Designing a helical minibinder for a winged helix-turn-helix regulator

A positively charged arginine stood out at the binding site of this target, a winged helix-turn-helix transcriptional regulator. Near it lay a helical stretch bearing serine, tyrosine and glutamate, and further along a histidine and a threonine where a strand ran into a loop.

Target sequence: MADAEDLDDLHWSIIEELRDGRCTPSYLAEQTGESRQLVSQRLRDLVMAGIVQKVHTGLYELAEDPRDQTDSPA

Starting binder, 87 residues: SPELRERAEELLSELSRLFEAGAPPSVYAGKIRELARVYIALVAEGSPENRLALYAFKDMFLDRERAFRSVLSDEEIADIERRQAAQ

Here is the predicted structure of the unmutated complex.
């Protein structure tokens, strides 16, 4: 689930933005230079992985930051 | 204003619940109309602190365009679209 090895550059860019607060797909598209459609797909991936949670339609927040996990498998 | 930003968030949250539940237009129409008015007021304020609310509205509008078009007039929709293009 929190498998960072499966995340691409856009996934990580989205996570970085969410560290600063809640975001929307349109805002993330503007910040990353990617299409809203692609950003929405990557957000869906992150929600399915448990890293991001949807607050309501169009609004997302970080649920669990993969870089902050201290009990990663040794 | 913080009051308008808070009202926008309340409406977005309520509408999100209603859309997820499959509510009909008769249930959500008033909230869409109020949210549109709040959006226009937030745009008119021009404050950078409104930025998250403006983007949250934009994404709800894009994700639920059919619902908004079933409630708002063509003129209201065009006005929103013009404002979002300038955003």
């Amino acid at each position: 689930m929190a498998d960072a090895e499966d995340l691409d550059d856009l996934h990580w860019s989205i996570i970085e933005e969410l560290r600063d607060g809640r975001c929307t797909p349109s805002y993330l598209a503007e910040q990353t230079g990617e299409s809203r459609q692609l950003v929405s797909q990557r957000l869906r991936d992150l929600v399915m992985a448990g890293i991001v949670q949807k607050v309501h339609t169009g609004l997302y927040e970080l649920a669990e930051d993969p870089r902050d996990q201290t009990d990663s498998p040794a | 204003s913080p009051e308008l930003r808070e009202r926008a968030e309340e409406l977005l949250s309520e509408l999100s619940r209603l859309f997820e539940a499959g509510a009909p237009p008769s249930v959500y129409a008033g909230k869409i109309r109020e949210l549109a008015r709040v959006y226009i007021a937030l745009v008119a304020e021009g404050s950078p602190e409104n930025r998250l609310a403006l983007y949250a509205f934009k994404d709800m509008f894009l994700d639920r365009e059919r619902a908004f078009r079933s409630v708002l007039s063509d003129e209201e929709i065009a006005d929103i679209e013009r404002r979002q293009a300038a955003q």

Nothing here was measured at the bench: all structures and changes in binding were computed.

The binder's third helix lay across target T24, P25, S26, Y27, E30 and R36, while its first helix met target H56 and T57. Each design was made from, and compared with, the best one so far, called the parent. Substitutions always refer to the binder.

1. Y55R, in the third helix, was predicted to impair binding severely. The parent's tyrosine had rested against target T24, S26 and Y27 and formed a hydrogen bond with target E30. With arginine, the binder could not be placed reliably on the target. Arginine might in principle pair with a glutamate, but its flexible chain was probably a poor stand-in for a broad, rigid ring.

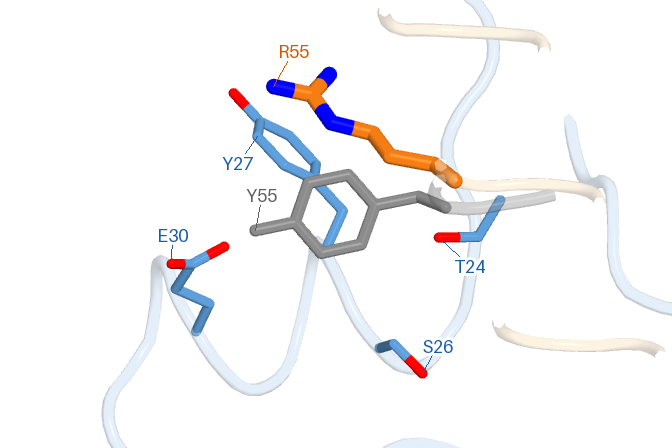
Y55R beside target T24, S26, Y27 and E30, with the old side chain in gray, the new one in orange and the target's residues in blue. Dashes in these pictures mark polar contacts in a single prediction; only those that persist from model to model count as bonds in the text.

2. L12Y, in the first helix, gave a poorer predicted binder. Tyrosine leaned on target H56 just as leucine had, and binder Y55 even gained some packing against target E30. The contacts did not explain the decline, though the larger ring may have been awkward to accommodate.

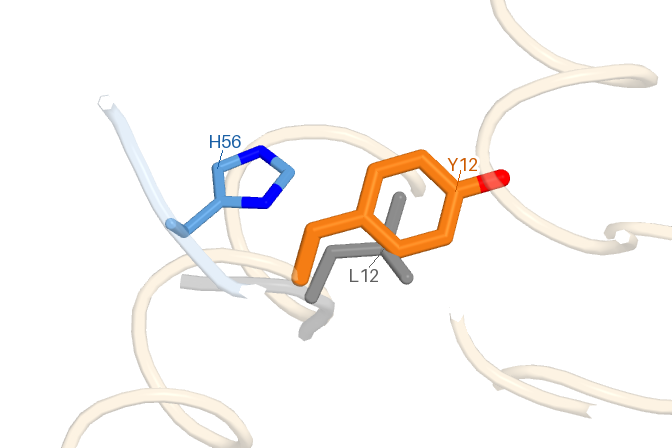
L12Y next to target H56.

3. D59W was expected to hurt binding badly. This aspartate in the third helix had formed hydrogen bonds with target T24 and with both the side chain and backbone of S26, sat against P25, and made a salt bridge with R36. The tryptophan design had no trustworthy bound arrangement. A bulky, uncharged ring presumably could not replace a compact carboxylate that accepted several hydrogen bonds at once.

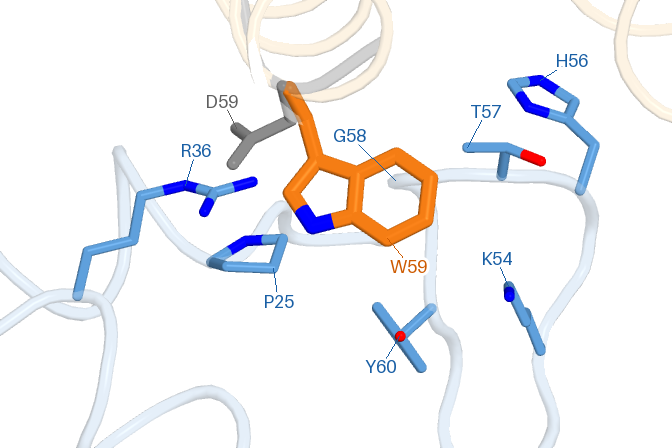
D59W, laid onto the parent's pose, with target residues including P25, R36, T57 and G58.

4. With Y55F, the design was predicted to bind worse. Phenylalanine kept the ring's contacts with target T24, S26 and Y27 but lost the hydrogen bond to E30. Since the two side chains differ only by a hydroxyl, this was a clean comparison: it suggested that the ring helped seat the helix and the hydroxyl added a useful bond of its own.

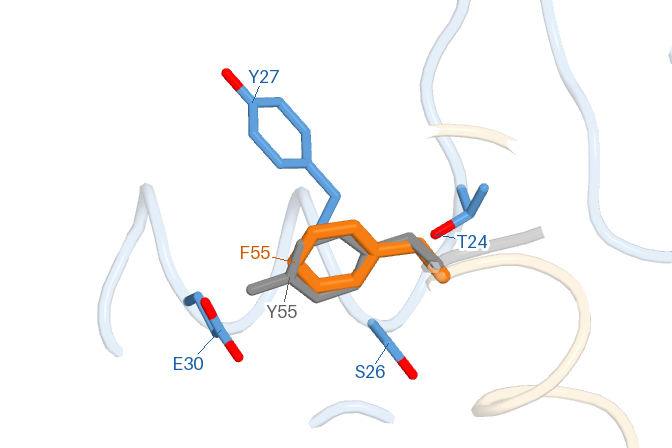
Y55F among target T24, S26, Y27 and E30.

5. D59Y made a far poorer predicted binder, and its position on the target became uncertain. Tyrosine can form hydrogen bonds, but its hydroxyl sits at the far end of a large ring and is normally uncharged. It seemed unable to serve target T24, S26 and R36 as the aspartate had.

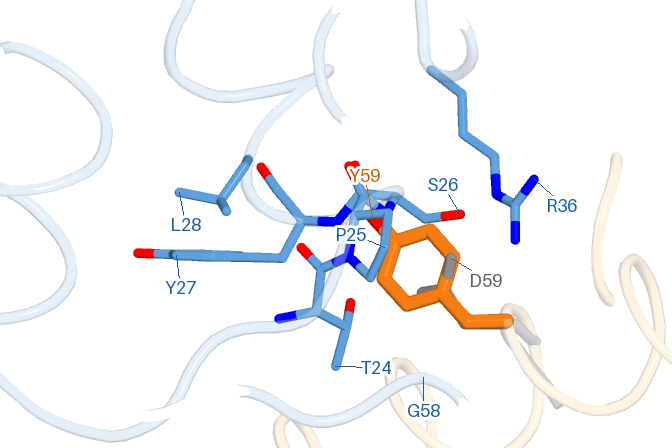
D59Y, overlaid on the parent's pose, near target T24, P25, S26 and R36.

6. D59A was also predicted to bind much worse, again without a dependable model of the complex. Alanine is too small to crowd its neighbours, so bulk alone could not account for the results at this position. The likelier common cause was loss of the carboxylate and its bonds to target T24, S26 and R36.

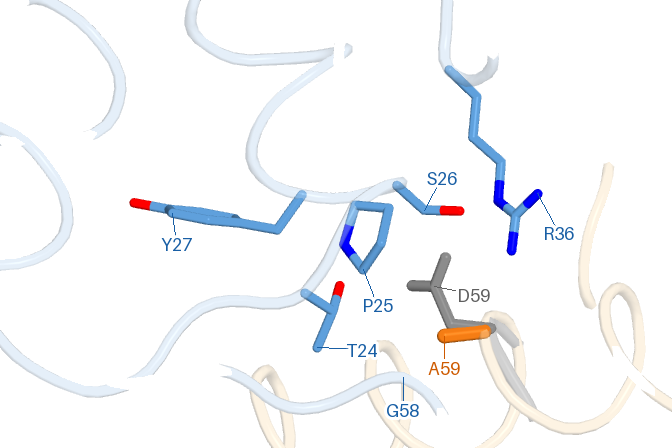
D59A, superimposed on the parent's pose, with target T24, P25, S26 and R36.

7. Together, L12S and D63R were expected to hurt binding greatly. In the parent, L12 had touched target H56, while D63, in the third helix, had bridged to target R36 and lain against T57. No clear binding mode remained. An arginine facing R36 would turn attraction into repulsion, and serine offers less nonpolar surface than leucine, but the two effects could not be separated.

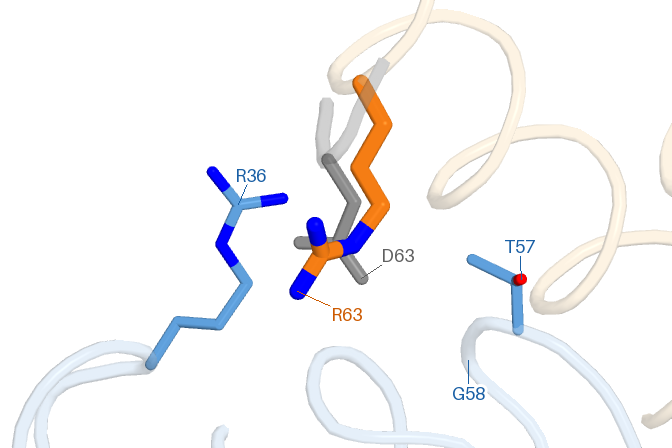
D63R with target R36, T57 and G58.

8. The pair E20W and R64K was predicted to impair binding. Both sat at the rim of the interface: E20, in the first helix, had only grazed target K54 and T57, and R64, in the third, had grazed T57. The new design could not be positioned with any certainty. Such faint contacts did not explain this, and neither substitution could be singled out.

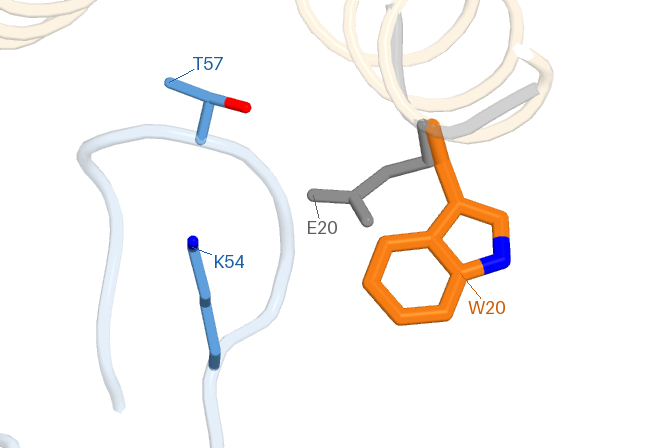
E20W, laid onto the parent's pose, near target K54 and T57.

9. L12K yielded a poorer predicted binder. Leucine had offered a nonpolar surface to target H56, whereas lysine introduced a long, charged chain, and the modelled placement became unreliable. The position may have preferred something compact and nonpolar.

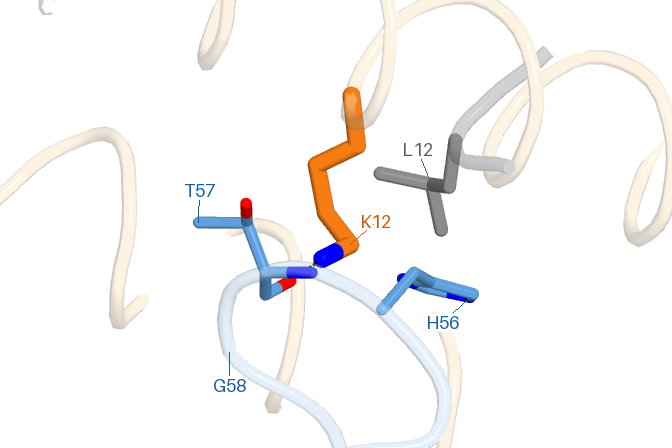
L12K beside target H56, T57 and G58.

10. S13V and A56V in combination were predicted to improve binding. In the first helix, V13 only brushed target H56, as serine had. In the third, V56 settled against target T24, which alanine had scarcely reached. Binder Y55 gained packing against target E30, and binder K58 formed a salt bridge with it. Meanwhile binder S16 lost its hydrogen bond to the backbone of target T57, and binder M60 lost contact with that threonine. A little extra nonpolar bulk may have seated the third helix better, although neither valine was tested alone. This design became the parent.

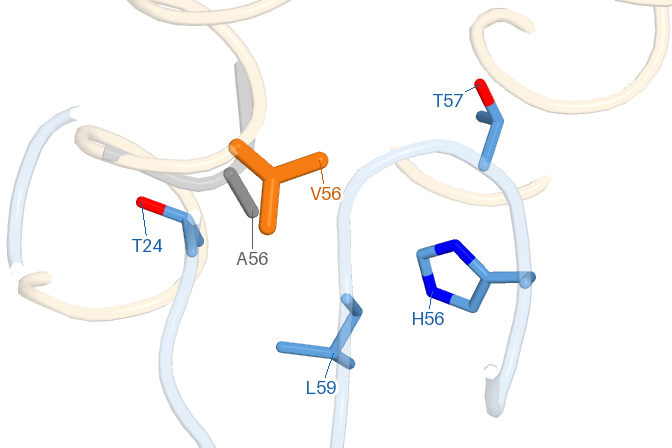
A56V among target T24, H56, T57 and L59.

11. A design carrying Y55W and D59E was predicted to bind worse than its new parent. Tryptophan still touched target S26, Y27 and E30, but lost the contact with T24 and the hydrogen bond to E30. Glutamate preserved the bonds to target S26 and R36 and reached G58, yet no longer hydrogen-bonded to T24. Binder V56 picked up target L59, while binder E9, S16 and L52 lost packing against target H56, T57 and L59, respectively. The two larger side chains may have shifted the binder, with the share of each unknown. Unlike the uncharged replacements for D59, glutamate was compatible with a defined complex.

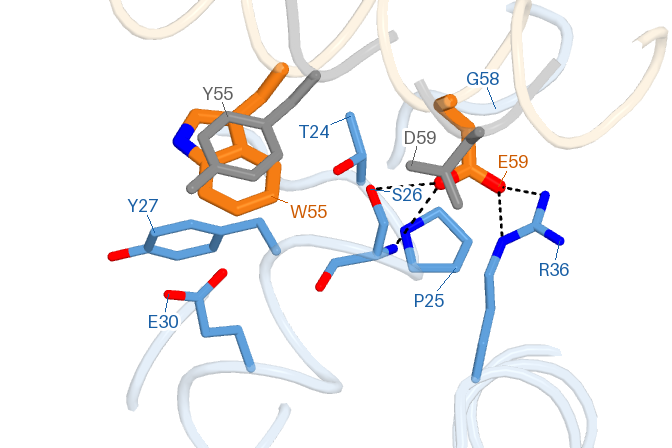
D59E and Y55W with target T24, P25, S26, Y27, E30 and R36.

12. K58V was expected to hurt binding considerably. This lysine in the third helix had lain along target S26 and paired with E30; with valine, no credible bound arrangement emerged. Valine has neither the reach nor the charge for that salt bridge, and its branching near the backbone is less favorable in a helix. Either could have contributed.

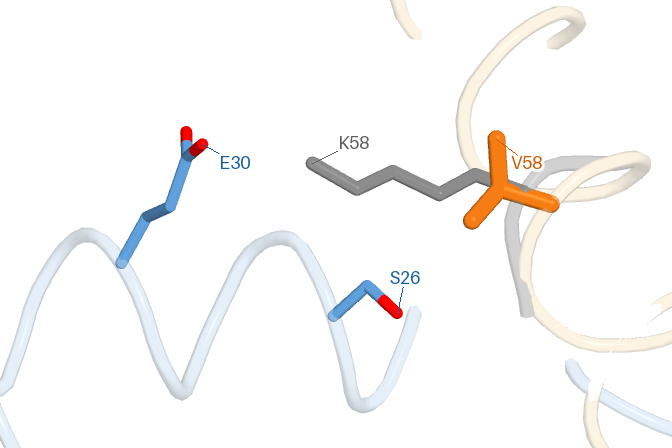
K58V near target S26 and E30.

13. V56I was predicted to impair binding. Isoleucine, just one carbon larger, touched target L59 in place of the valine's partner, target T24. The fit here appeared sensitive to size, with the new contact failing to compensate for the old.

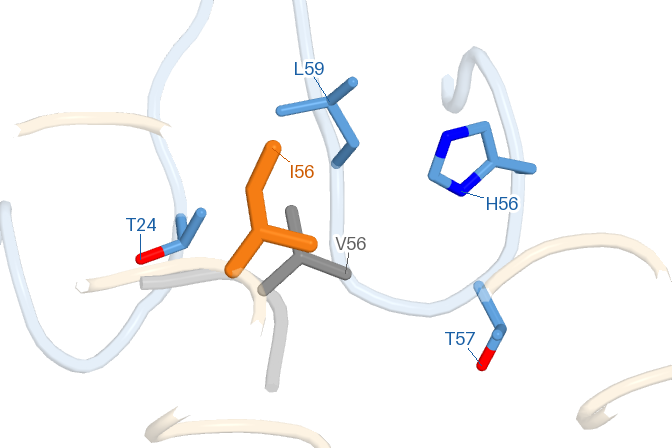
V56I with target T24, H56, T57 and L59.

14. Combining E9R and L62F produced a much poorer predicted binder, one that could not be reliably located on the target. E9, in the first helix, had touched and hydrogen-bonded to target H56, and L62, in the third, had rested against target R36. The charge reversal may have broken the first interaction, or the ring may have disturbed the arginine that bound both binder D59 and D63. The pair did not reveal which mattered more.

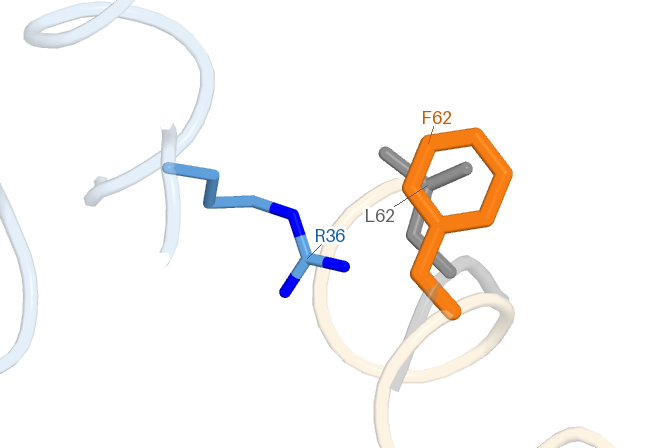
L62F beside target R36.

15. E9M was expected to hurt binding. Methionine is similar to glutamate in length but lacks its carboxylate, and it kept only a glancing contact with target H56, without the hydrogen bond. This suggested that the histidine favored an acidic partner here, a reading also consistent with design 14.

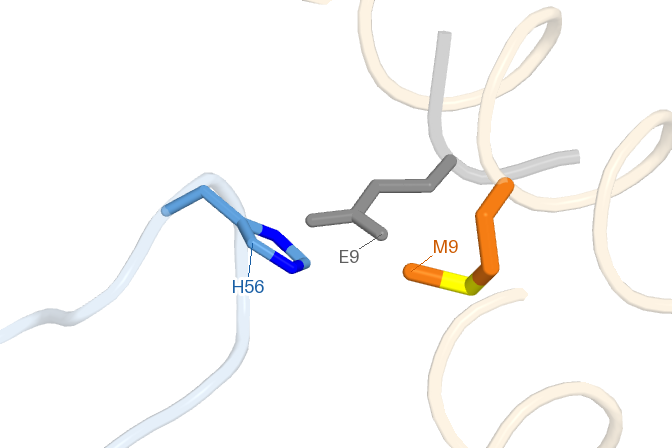
E9M next to target H56.

16. L12V gave a better predicted binder and was carried forward. In the parent, L12 by now made only faint contact with target T57; valine lightly touched both H56 and T57. So small a difference hardly explained the gain. A compact nonpolar residue would fit the earlier results with tyrosine and lysine, although those came from a different parent.

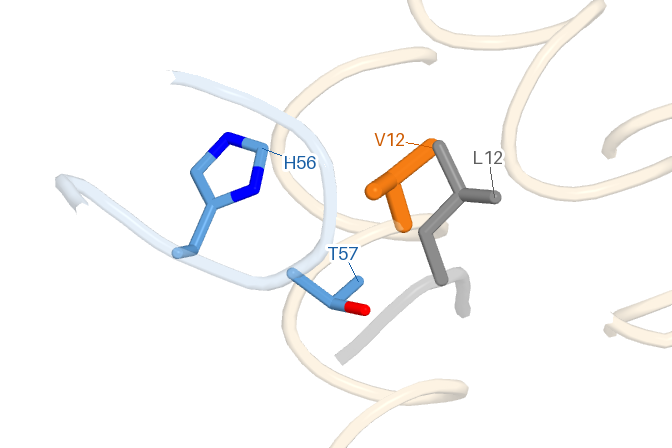
L12V with target H56 and T57.

17. A8L, in the first helix, was predicted to improve binding, and it too was kept. Neither alanine nor leucine had a persistent contact with the target. However, binder V12 now sat firmly against target T57, and binder S16 gained a hydrogen bond to it. The effect was probably indirect, perhaps through the way the first helix was held within the binder.

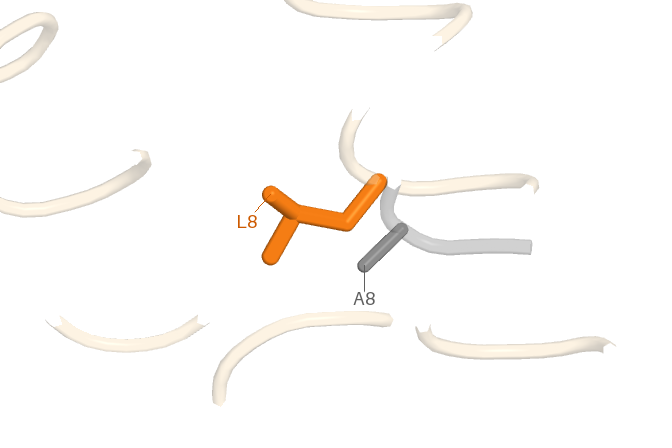
A8L, with no target residue close enough to be drawn.

Design 17 was the best overall. It carried A8L, L12V, S13V and A56V, had a confidently modelled interface, and was predicted to bind far better than the starting design.

Final binder: SPELRERLEELVVELSRLFEAGAPPSVYAGKIRELARVYIALVAEGSPENRLALYVFKDMFLDRERAFRSVLSDEEIADIERRQAAQ

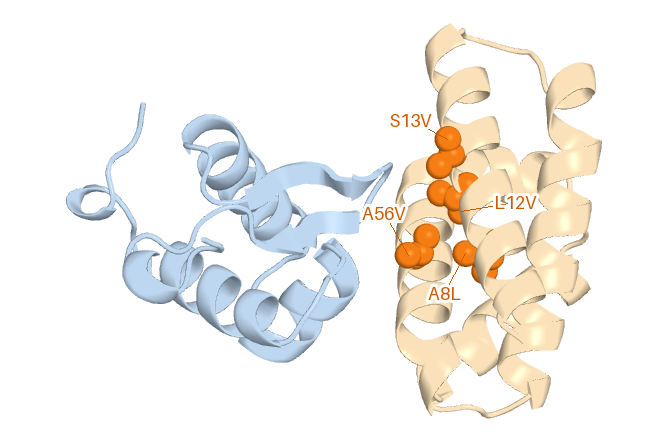
The final complex, with the target in pale blue, the binder in pale orange and the side chains that differ from the start as orange spheres.

What the predictions favored, above all, was a polar core on the binder's third helix. Position 59 needed a carboxylate, with aspartate reaching target T24, S26 and R36 together. Position 55 favored tyrosine, its ring against target T24, S26 and Y27 and its hydroxyl bonded to E30, which binder K58 also engaged. Binder D63 and L62 flanked target R36, and binder L52 covered target R22 and L59, though none of these three was changed on its own.

On the first helix, the predictions favored glutamate at 9 for target H56 and valine at 12 against T57, alongside the hydrogen bond from binder S16. Modest nonpolar changes completed the design: valines at 13 and 56, supported only as a pair, and leucine at 8, away from the target. The choices to avoid were uncharged residues at 59, loss of the ring or hydroxyl at 55, loss of the charge at 9 or 58, tyrosine or lysine at 12, isoleucine at 56, and probably a positive charge facing target R36.